Scientist: The target is a bacterial transcriptional regulator: MTARNVTMAHHLDDILPEWALGMLEAPARASVEQHLAECARCREVADRLVSTHAALASLVVPPPAVLARLMDQMEGPGRLARFADRVAAFFDLSRERALALLDAVSDPAAWMPGPVEGSELMPVETGPAREGTMAAILRLHPGVRYPRHTHHGREWNLVLEGGFREDDGHEVWPGEELEKTDGSAHGFTALTEGPACLCASVLEGVTSFEEAFADG

The starting design is a 90-residue minibinder: LSEAMRNLSPEGQTGDIGAKAMAMMVKEGQPDQVIEENVDILAKLSDEQLDDFVKILKVVLRRNGIDVDSPEGVKFLDKLVSEVKKKKAQ

This is the structural model for those sequences.
Amino acid sequence: MTARNVTMAHHLDDILPEWALGMLEAPARASVEQHLAECARCREVADRLVSTHAALASLVVPPPAVLARLMDQMEGPGRLARFADRVAAFFDLSRERALALLDAVSDPAAWMPGPVEGSELMPVETGPAREGTMAAILRLHPGVRYPRHTHHGREWNLVLEGGFREDDGHEVWPGEELEKTDGSAHGFTALTEGPACLCASVLEGVTSFEEAFADG
Amino acid sequence: LSEAMRNLSPEGQTGDIGAKAMAMMVKEGQPDQVIEENVDILAKLSDEQLDDFVKILKVVLRRNGIDVDSPEGVKFLDKLVSEVKKKKAQ
Repeated sequence: MTARNVTMAHHLDDILPEWALGMLEAPARASVEQHLAECARCREVADRLVSTHAALASLVVPPPAVLARLMDQMEGPGRLARFADRVAAFFDLSRERALALLDAVSDPAAWMPGPVEGSELMPVETGPAREGTMAAILRLHPGVRYPRHTHHGREWNLVLEGGFREDDGHEVWPGEELEKTDGSAHGFTALTEGPACLCASVLEGVTSFEEAFADG
Repeated sequence: LSEAMRNLSPEGQTGDIGAKAMAMMVKEGQPDQVIEENVDILAKLSDEQLDDFVKILKVVLRRNGIDVDSPEGVKFLDKLVSEVKKKKAQ
């Protein structure tokens, strides 16, 4: 039973819930969306799933005390703790150091002026696996434009809160990572609705981040 | 497609509040209260819509740290569906 009949069973029932919630990585998302353009049956299932997800918000109304606790958890000092393991791996830190870094996001004294007006940086001292890189958490207030710049090395980004839109229209949301290759150029804008864009960033090469720190 | 992107935006995050609250209450040991508070509303769904809701709910619960395949997760989901079906039969 090693082969499937793809002409009969090419329907995406198992993956469509993840697609409907926006959980698929770009290659899988593109593949699913191409299939949806070609398959009316899967498109009907997808439409139902999207409608059902939207209905959860209007049908399920939390008790006021639960809502208050949830809002405190989403906006309070520990709201980023869920990223601790990923931030630890991203910067090559212990989980304890990553938690301390994420807690510092709420400390106004931990921030210095960022590379553009309306942005801030928190420099990160990384572990040995990131030696030779520039590492920081970047905060861009809503709507702030980070102008087009050219990378002289690779850059990795992990969005922790808020989000940003690339000049080509691509949006990057919390939990998503973005890699930029040597020689690439881009600009982006922090999304205007919601909280500031918090982004963990590791940059190989010296030019872009060193220019940002040179005056501050 | 467009609706899925809105559900990922800051505005769509407010649309997820109910599901996140359900997840928090389940983690706090209150799965029966979640069921009681939502059975009447969920009973308005067709059987097919209820099936789709369970698929979506599993993803939301997993995203919020609940192992839906654990004995506790399976028990919660089975009881939710059972209570909703009982209400639909009234």

Where do they meet?

Colleague: The binder's helix 2 lies along the target from H53 to M74. Helix 4 covers target P17, L21, L49 and L56, with acidic side chains beside target R48. The structures here are modeled, so every effect on binding is a prediction rather than a measurement.

Scientist: What happens with the binder replacements G12L and I56L?

Colleague: They are predicted to stabilize the complex greatly, and both carry forward. In helix 4, I56 contacts target L21, L49 and H53. Leucine keeps these and adds P17 and T52 as the binder shifts. Branching farther from the backbone may fit this largely nonpolar pocket better. Position 12 makes no consistent contact, though replacing glycine could steady helix 2, so either replacement may contribute.

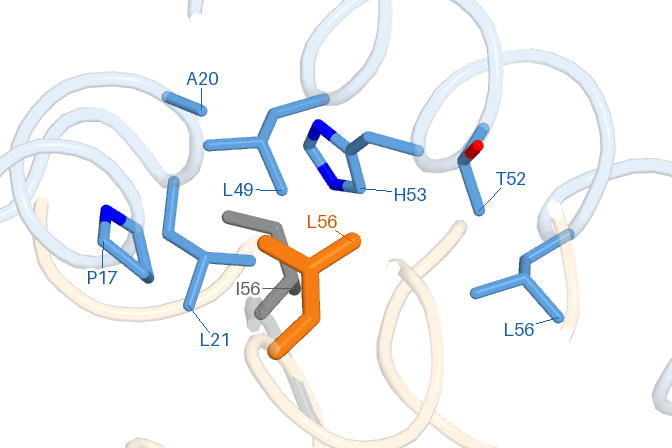
I56L among target P17, L21, L49, T52 and H53, with the old side chain gray, the new one orange and target residues blue. Each close-up shows one of several predicted models, with close polar atoms joined by dashes; only those that persist from model to model count as bonds in the text.

Scientist: And D16L with A89N?

Colleague: That candidate is predicted to be neutral and isn't kept. Binder D16 hydrogen-bonds to target H53, whereas leucine only grazes L21, M23 and H53. The binder moves, and its L12 gains a backbone hydrogen bond to H53 and contact with A54, perhaps compensating. Position 89 stays off the interface.

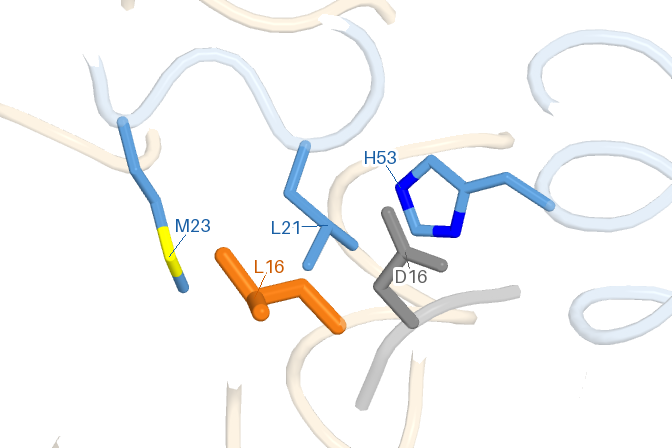
D16L near target L21, M23 and H53.

Scientist: What about R6L and M24G?

Colleague: Computed binding goes down sharply. Binder M24 rests against target R69, L70 and Q73, while glycine only brushes L70. The binder shifts, and its D16 loses the bond to H53. Position 6 has no regular contact, so lost packing and a more flexible helix 2 are the likelier causes.

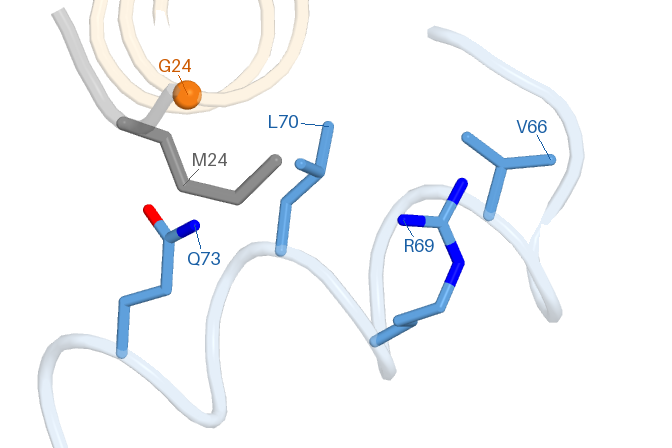
M24G beside target R69, L70 and Q73.

Scientist: How do Q30V and E48Q fare?

Colleague: They are computed to be unfavorable. Glutamine at binder position 48 still meets target R48 but lacks the charge for a salt bridge. In a binder loop, valine loses Q30's faint contact with target R69. The binder's D16 bond to H53 and V59 contact with P17 also disappear, so the salt bridge may be only part of the cost.

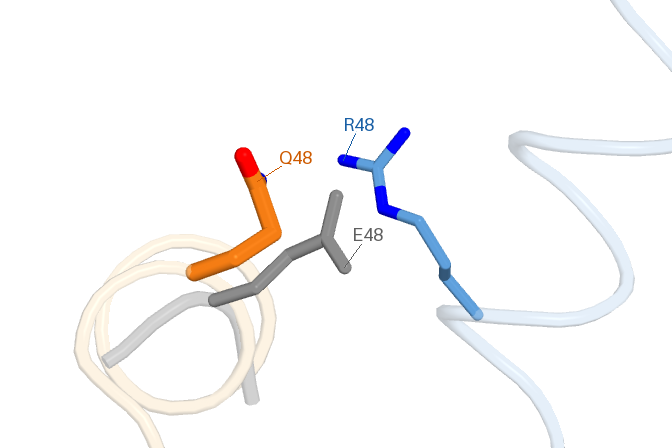
E48Q beside target R48, with the old binder overlaid on the new pose.

Scientist: Suppose we make K55Y and L56W.

Colleague: The pair is predicted to be strongly deleterious. Binder K55 sits near the like-charged target R48, and binder L56 fills the pocket by L21 and L49. The candidate has no reliable placement, so its contacts can't explain the result, though tryptophan may be too bulky.

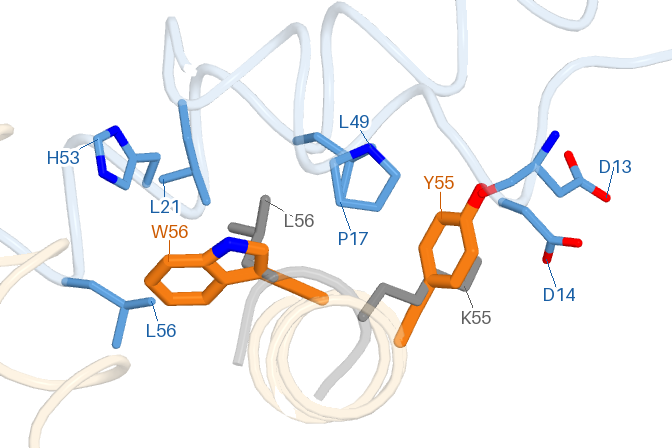
L56W and K55Y with target P17, L21, L49 and H53.

Scientist: And D52K with L56I?

Colleague: They are predicted to destabilize the complex severely, again leaving its arrangement uncertain. Binder D52 lies against target L49 and T52 and forms a salt bridge with R48, which lysine would probably repel. Returning to isoleucine may also cost pocket contacts.

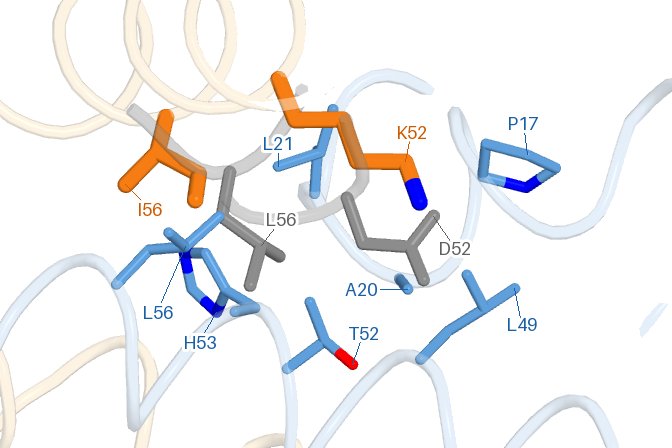
L56I and D52K with target L21, L49, T52 and H53.

Scientist: What do T14E and A19L do?

Colleague: Computed binding goes up, making this the best design so far. Neither original helix 2 residue holds a target contact. Now L19 reaches target L56, and E14 skims target L21. As the binder shifts, its D52 gains a hydrogen bond to T52 and its D16 loses one to H53. Burying leucine against leucine plausibly helps, though its effect isn't isolated.

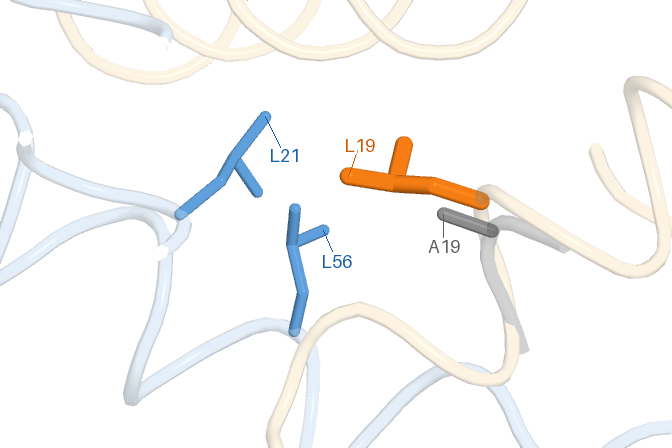
A19L near target L21 and L56.

Scientist: Building on that, K20D and K55E?

Colleague: Together they are predicted to be deleterious. Binder K20 spans target L70 and M74, but the shorter aspartate reaches only L70. Glutamate at 55 removes a like charge near target R48, yet nearly loses contact with P17. Lysine's long carbon chain may matter more than that charge relief or the regained bond from binder D16 to H53.

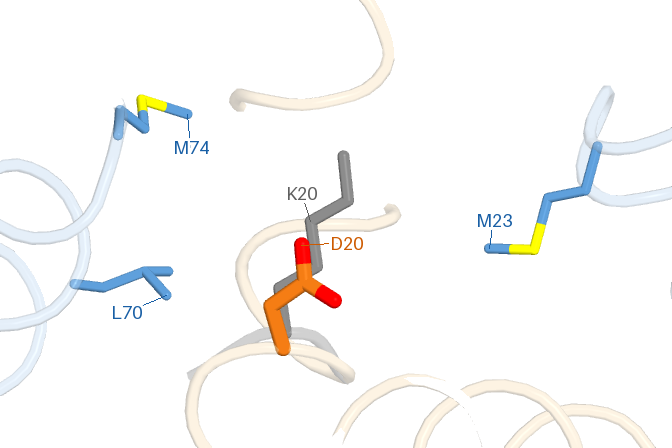
K20D near target L70 and M74.

Scientist: How about G15L with E48H?

Colleague: This pair is computed to be unfavorable. Binder G15 lightly touches target H53, L56 and A57. Leucine presses against H53 and V60, but the binder moves, separating its L12 from target M74 and its I17 from L67. Histidine, meanwhile, gives up the salt bridge to target R48. Either change could be responsible.

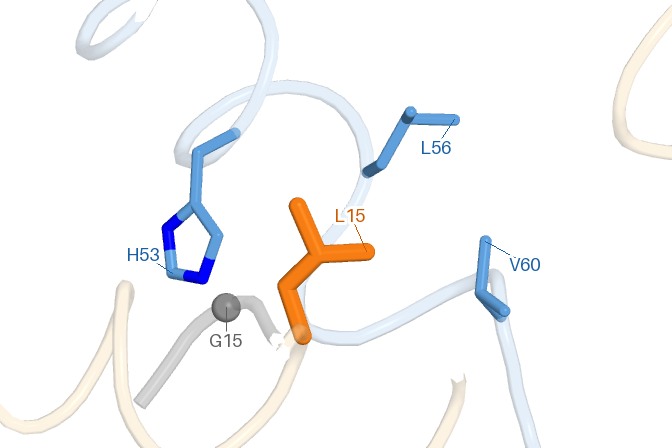
G15L near target H53, L56 and V60, with the old binder overlaid on the new pose.

Scientist: And F53N with L56Y?

Colleague: Computed binding goes down steeply. Tyrosine keeps the leucine's partners, adds target A20 and hydrogen-bonds to the backbone of L49. However, the binder shifts, its I17 leaving target L67 and its L19 leaving target L56. Asparagine at 53 still meets target L56, but is small and polar. The tyrosine may displace helix 2 while losing phenylalanine weakens nonpolar packing.

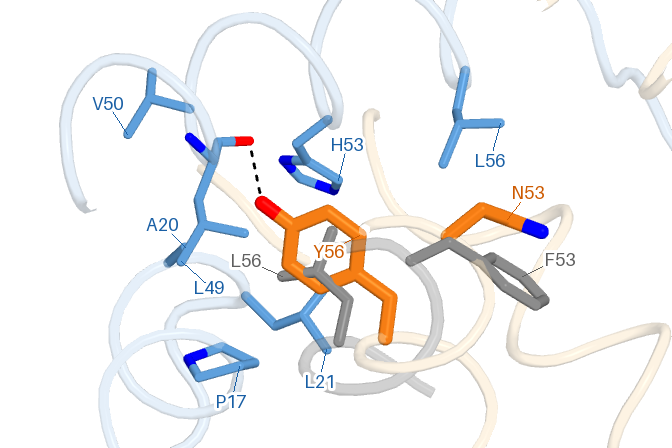
L56Y and F53N among target A20, L21, L49, H53 and L56.

Scientist: What comes of G15I and R63Q?

Colleague: They are predicted to destabilize the complex. Binder R63 forms a salt bridge with target E18 and a hydrogen bond to the M23 backbone. Glutamine loses both, merely resting against M23. Isoleucine at 15 loses even glycine's light contacts as the binder moves. Lost polar bonds and added bulk are both plausible costs.

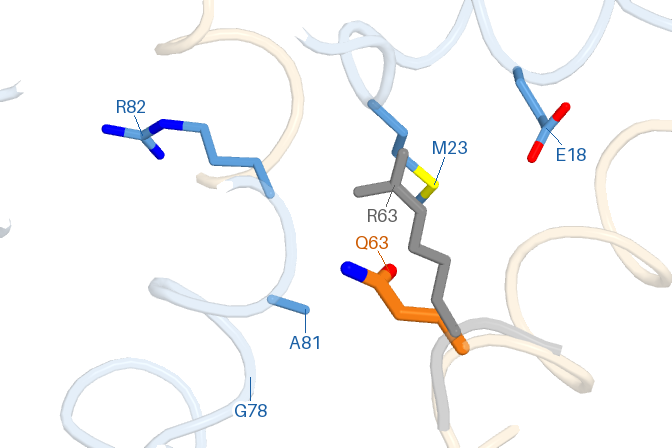
R63Q near target E18 and M23.

Scientist: What about D16L with I41E?

Colleague: The combination is predicted to be beneficial and becomes the best design so far. Position 16 keeps a backbone hydrogen bond to target H53, which needs no aspartate. In helix 3, glutamate contacts target L59 as isoleucine does. The binder resettles, bringing its L8, E11 and L12 against target L21, A54 and V50, respectively, while its L12 leaves M74 and its I17 leaves P62 and L67. That repositioning may explain the gain. D16L is neutral in its earlier pairing, so it can't take sole credit.

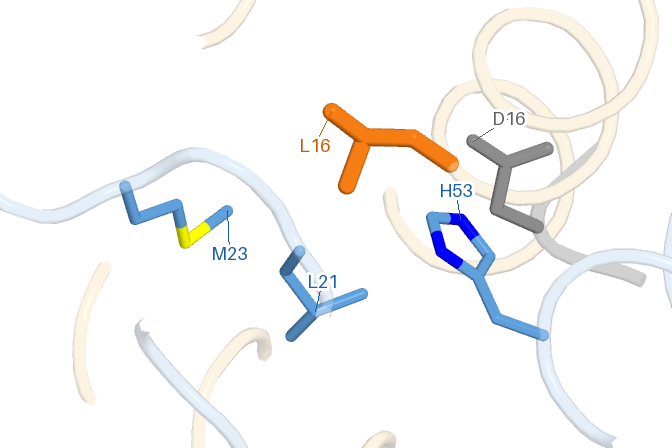
D16L beside target L21, M23 and H53.

Scientist: From there, Q13M and L19H?

Colleague: Computed binding goes down. Position 13 has no consistent contact either way. Histidine still meets target L56, but its polar ring probably suits that surface less than leucine. Binder I17 gains target L70, while binder L8 leaves L21 and L16 loses its backbone bond to H53.

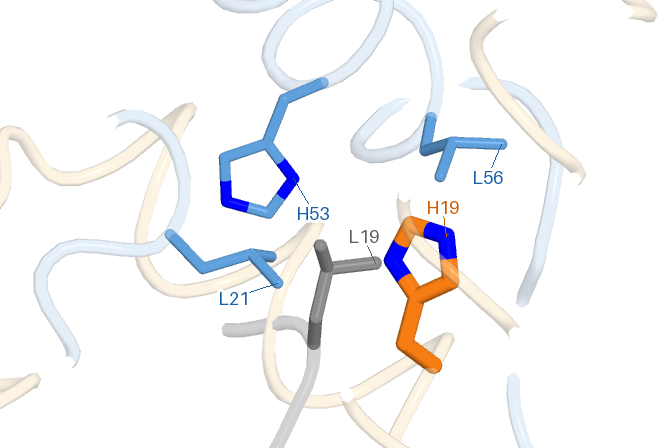
L19H near target L21, H53 and L56.

Scientist: And L1A with M24Y?

Colleague: Computed binding is essentially unchanged, and neither is kept. Position 1 stays off the interface. Tyrosine retains methionine's contacts with target V66, R69 and Q73 but loses L70, and binder E28 loses its salt bridge to R69. Position 24 seems to tolerate another large side chain.

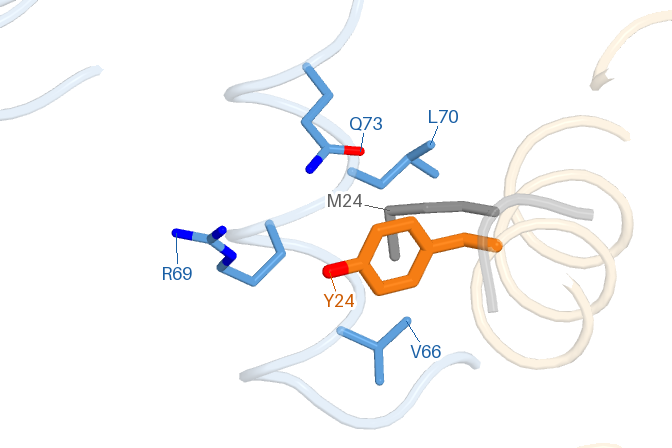
M24Y beside target V66, R69, L70 and Q73.

Scientist: How do E41F and E48S fare?

Colleague: They are computed to be unfavorable. Phenylalanine takes over glutamate's contact with target L59, but binder K44 and L45 lose theirs. Serine loses both packing and the salt bridge with target R48. Every candidate replacing E48 fares worse, suggesting its charge matters, though each carries another replacement.

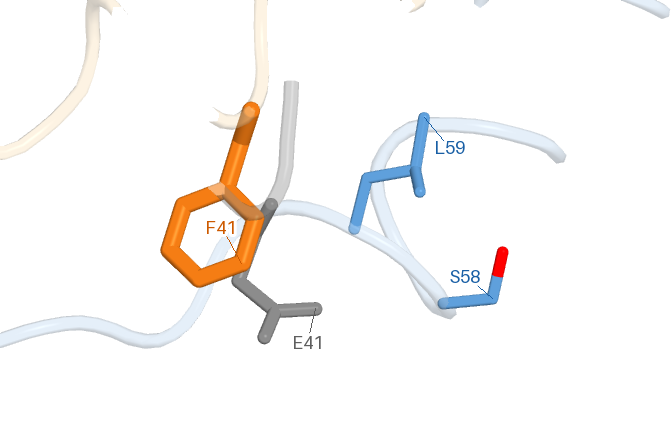
E41F beside target S58 and L59.

Scientist: Which design is best overall?

Colleague: The one carrying G12L, T14E, D16L, A19L, I41E and I56L. It has a confidently modeled interface and is predicted to be far more favorable than the start: LSEAMRNLSPELQEGLIGLKAMAMMVKEGQPDQVIEENVDELAKLSDEQLDDFVKLLKVVLRRNGIDVDSPEGVKFLDKLVSEVKKKKAQ

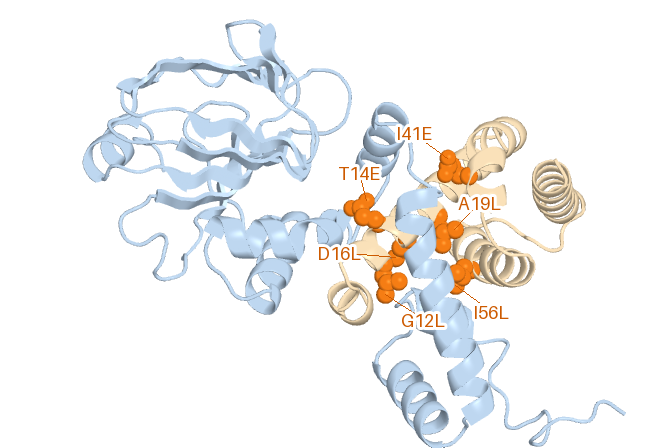
The final complex, with the target pale blue, the binder pale orange and side chains that differ from the start as orange spheres.

Scientist: So what does this target want from a binder?

Colleague: On helix 4, the predictions favor leucine at 56 for the pocket of target P17, L21, L49 and H53, with phenylalanine at 53 against target L56. Complementary charges flank them: binder E48 and D52 for target R48, and binder R63 for target E18.

On helix 2, they favor leucines at 12 and 19, lysine's reach at 20, and a large side chain at 24 against the target's V66 to Q73 stretch. The binder's backbone can supply the hydrogen bonds to target H53.

Because the replacements come in pairs, these preferences are inferences. Within that limit, the predictions argue against aromatic rings at 56, bulk at 15, polar residues at 19 or 53, glycine at 24, and removing or reversing the charges at 48, 52 and 63.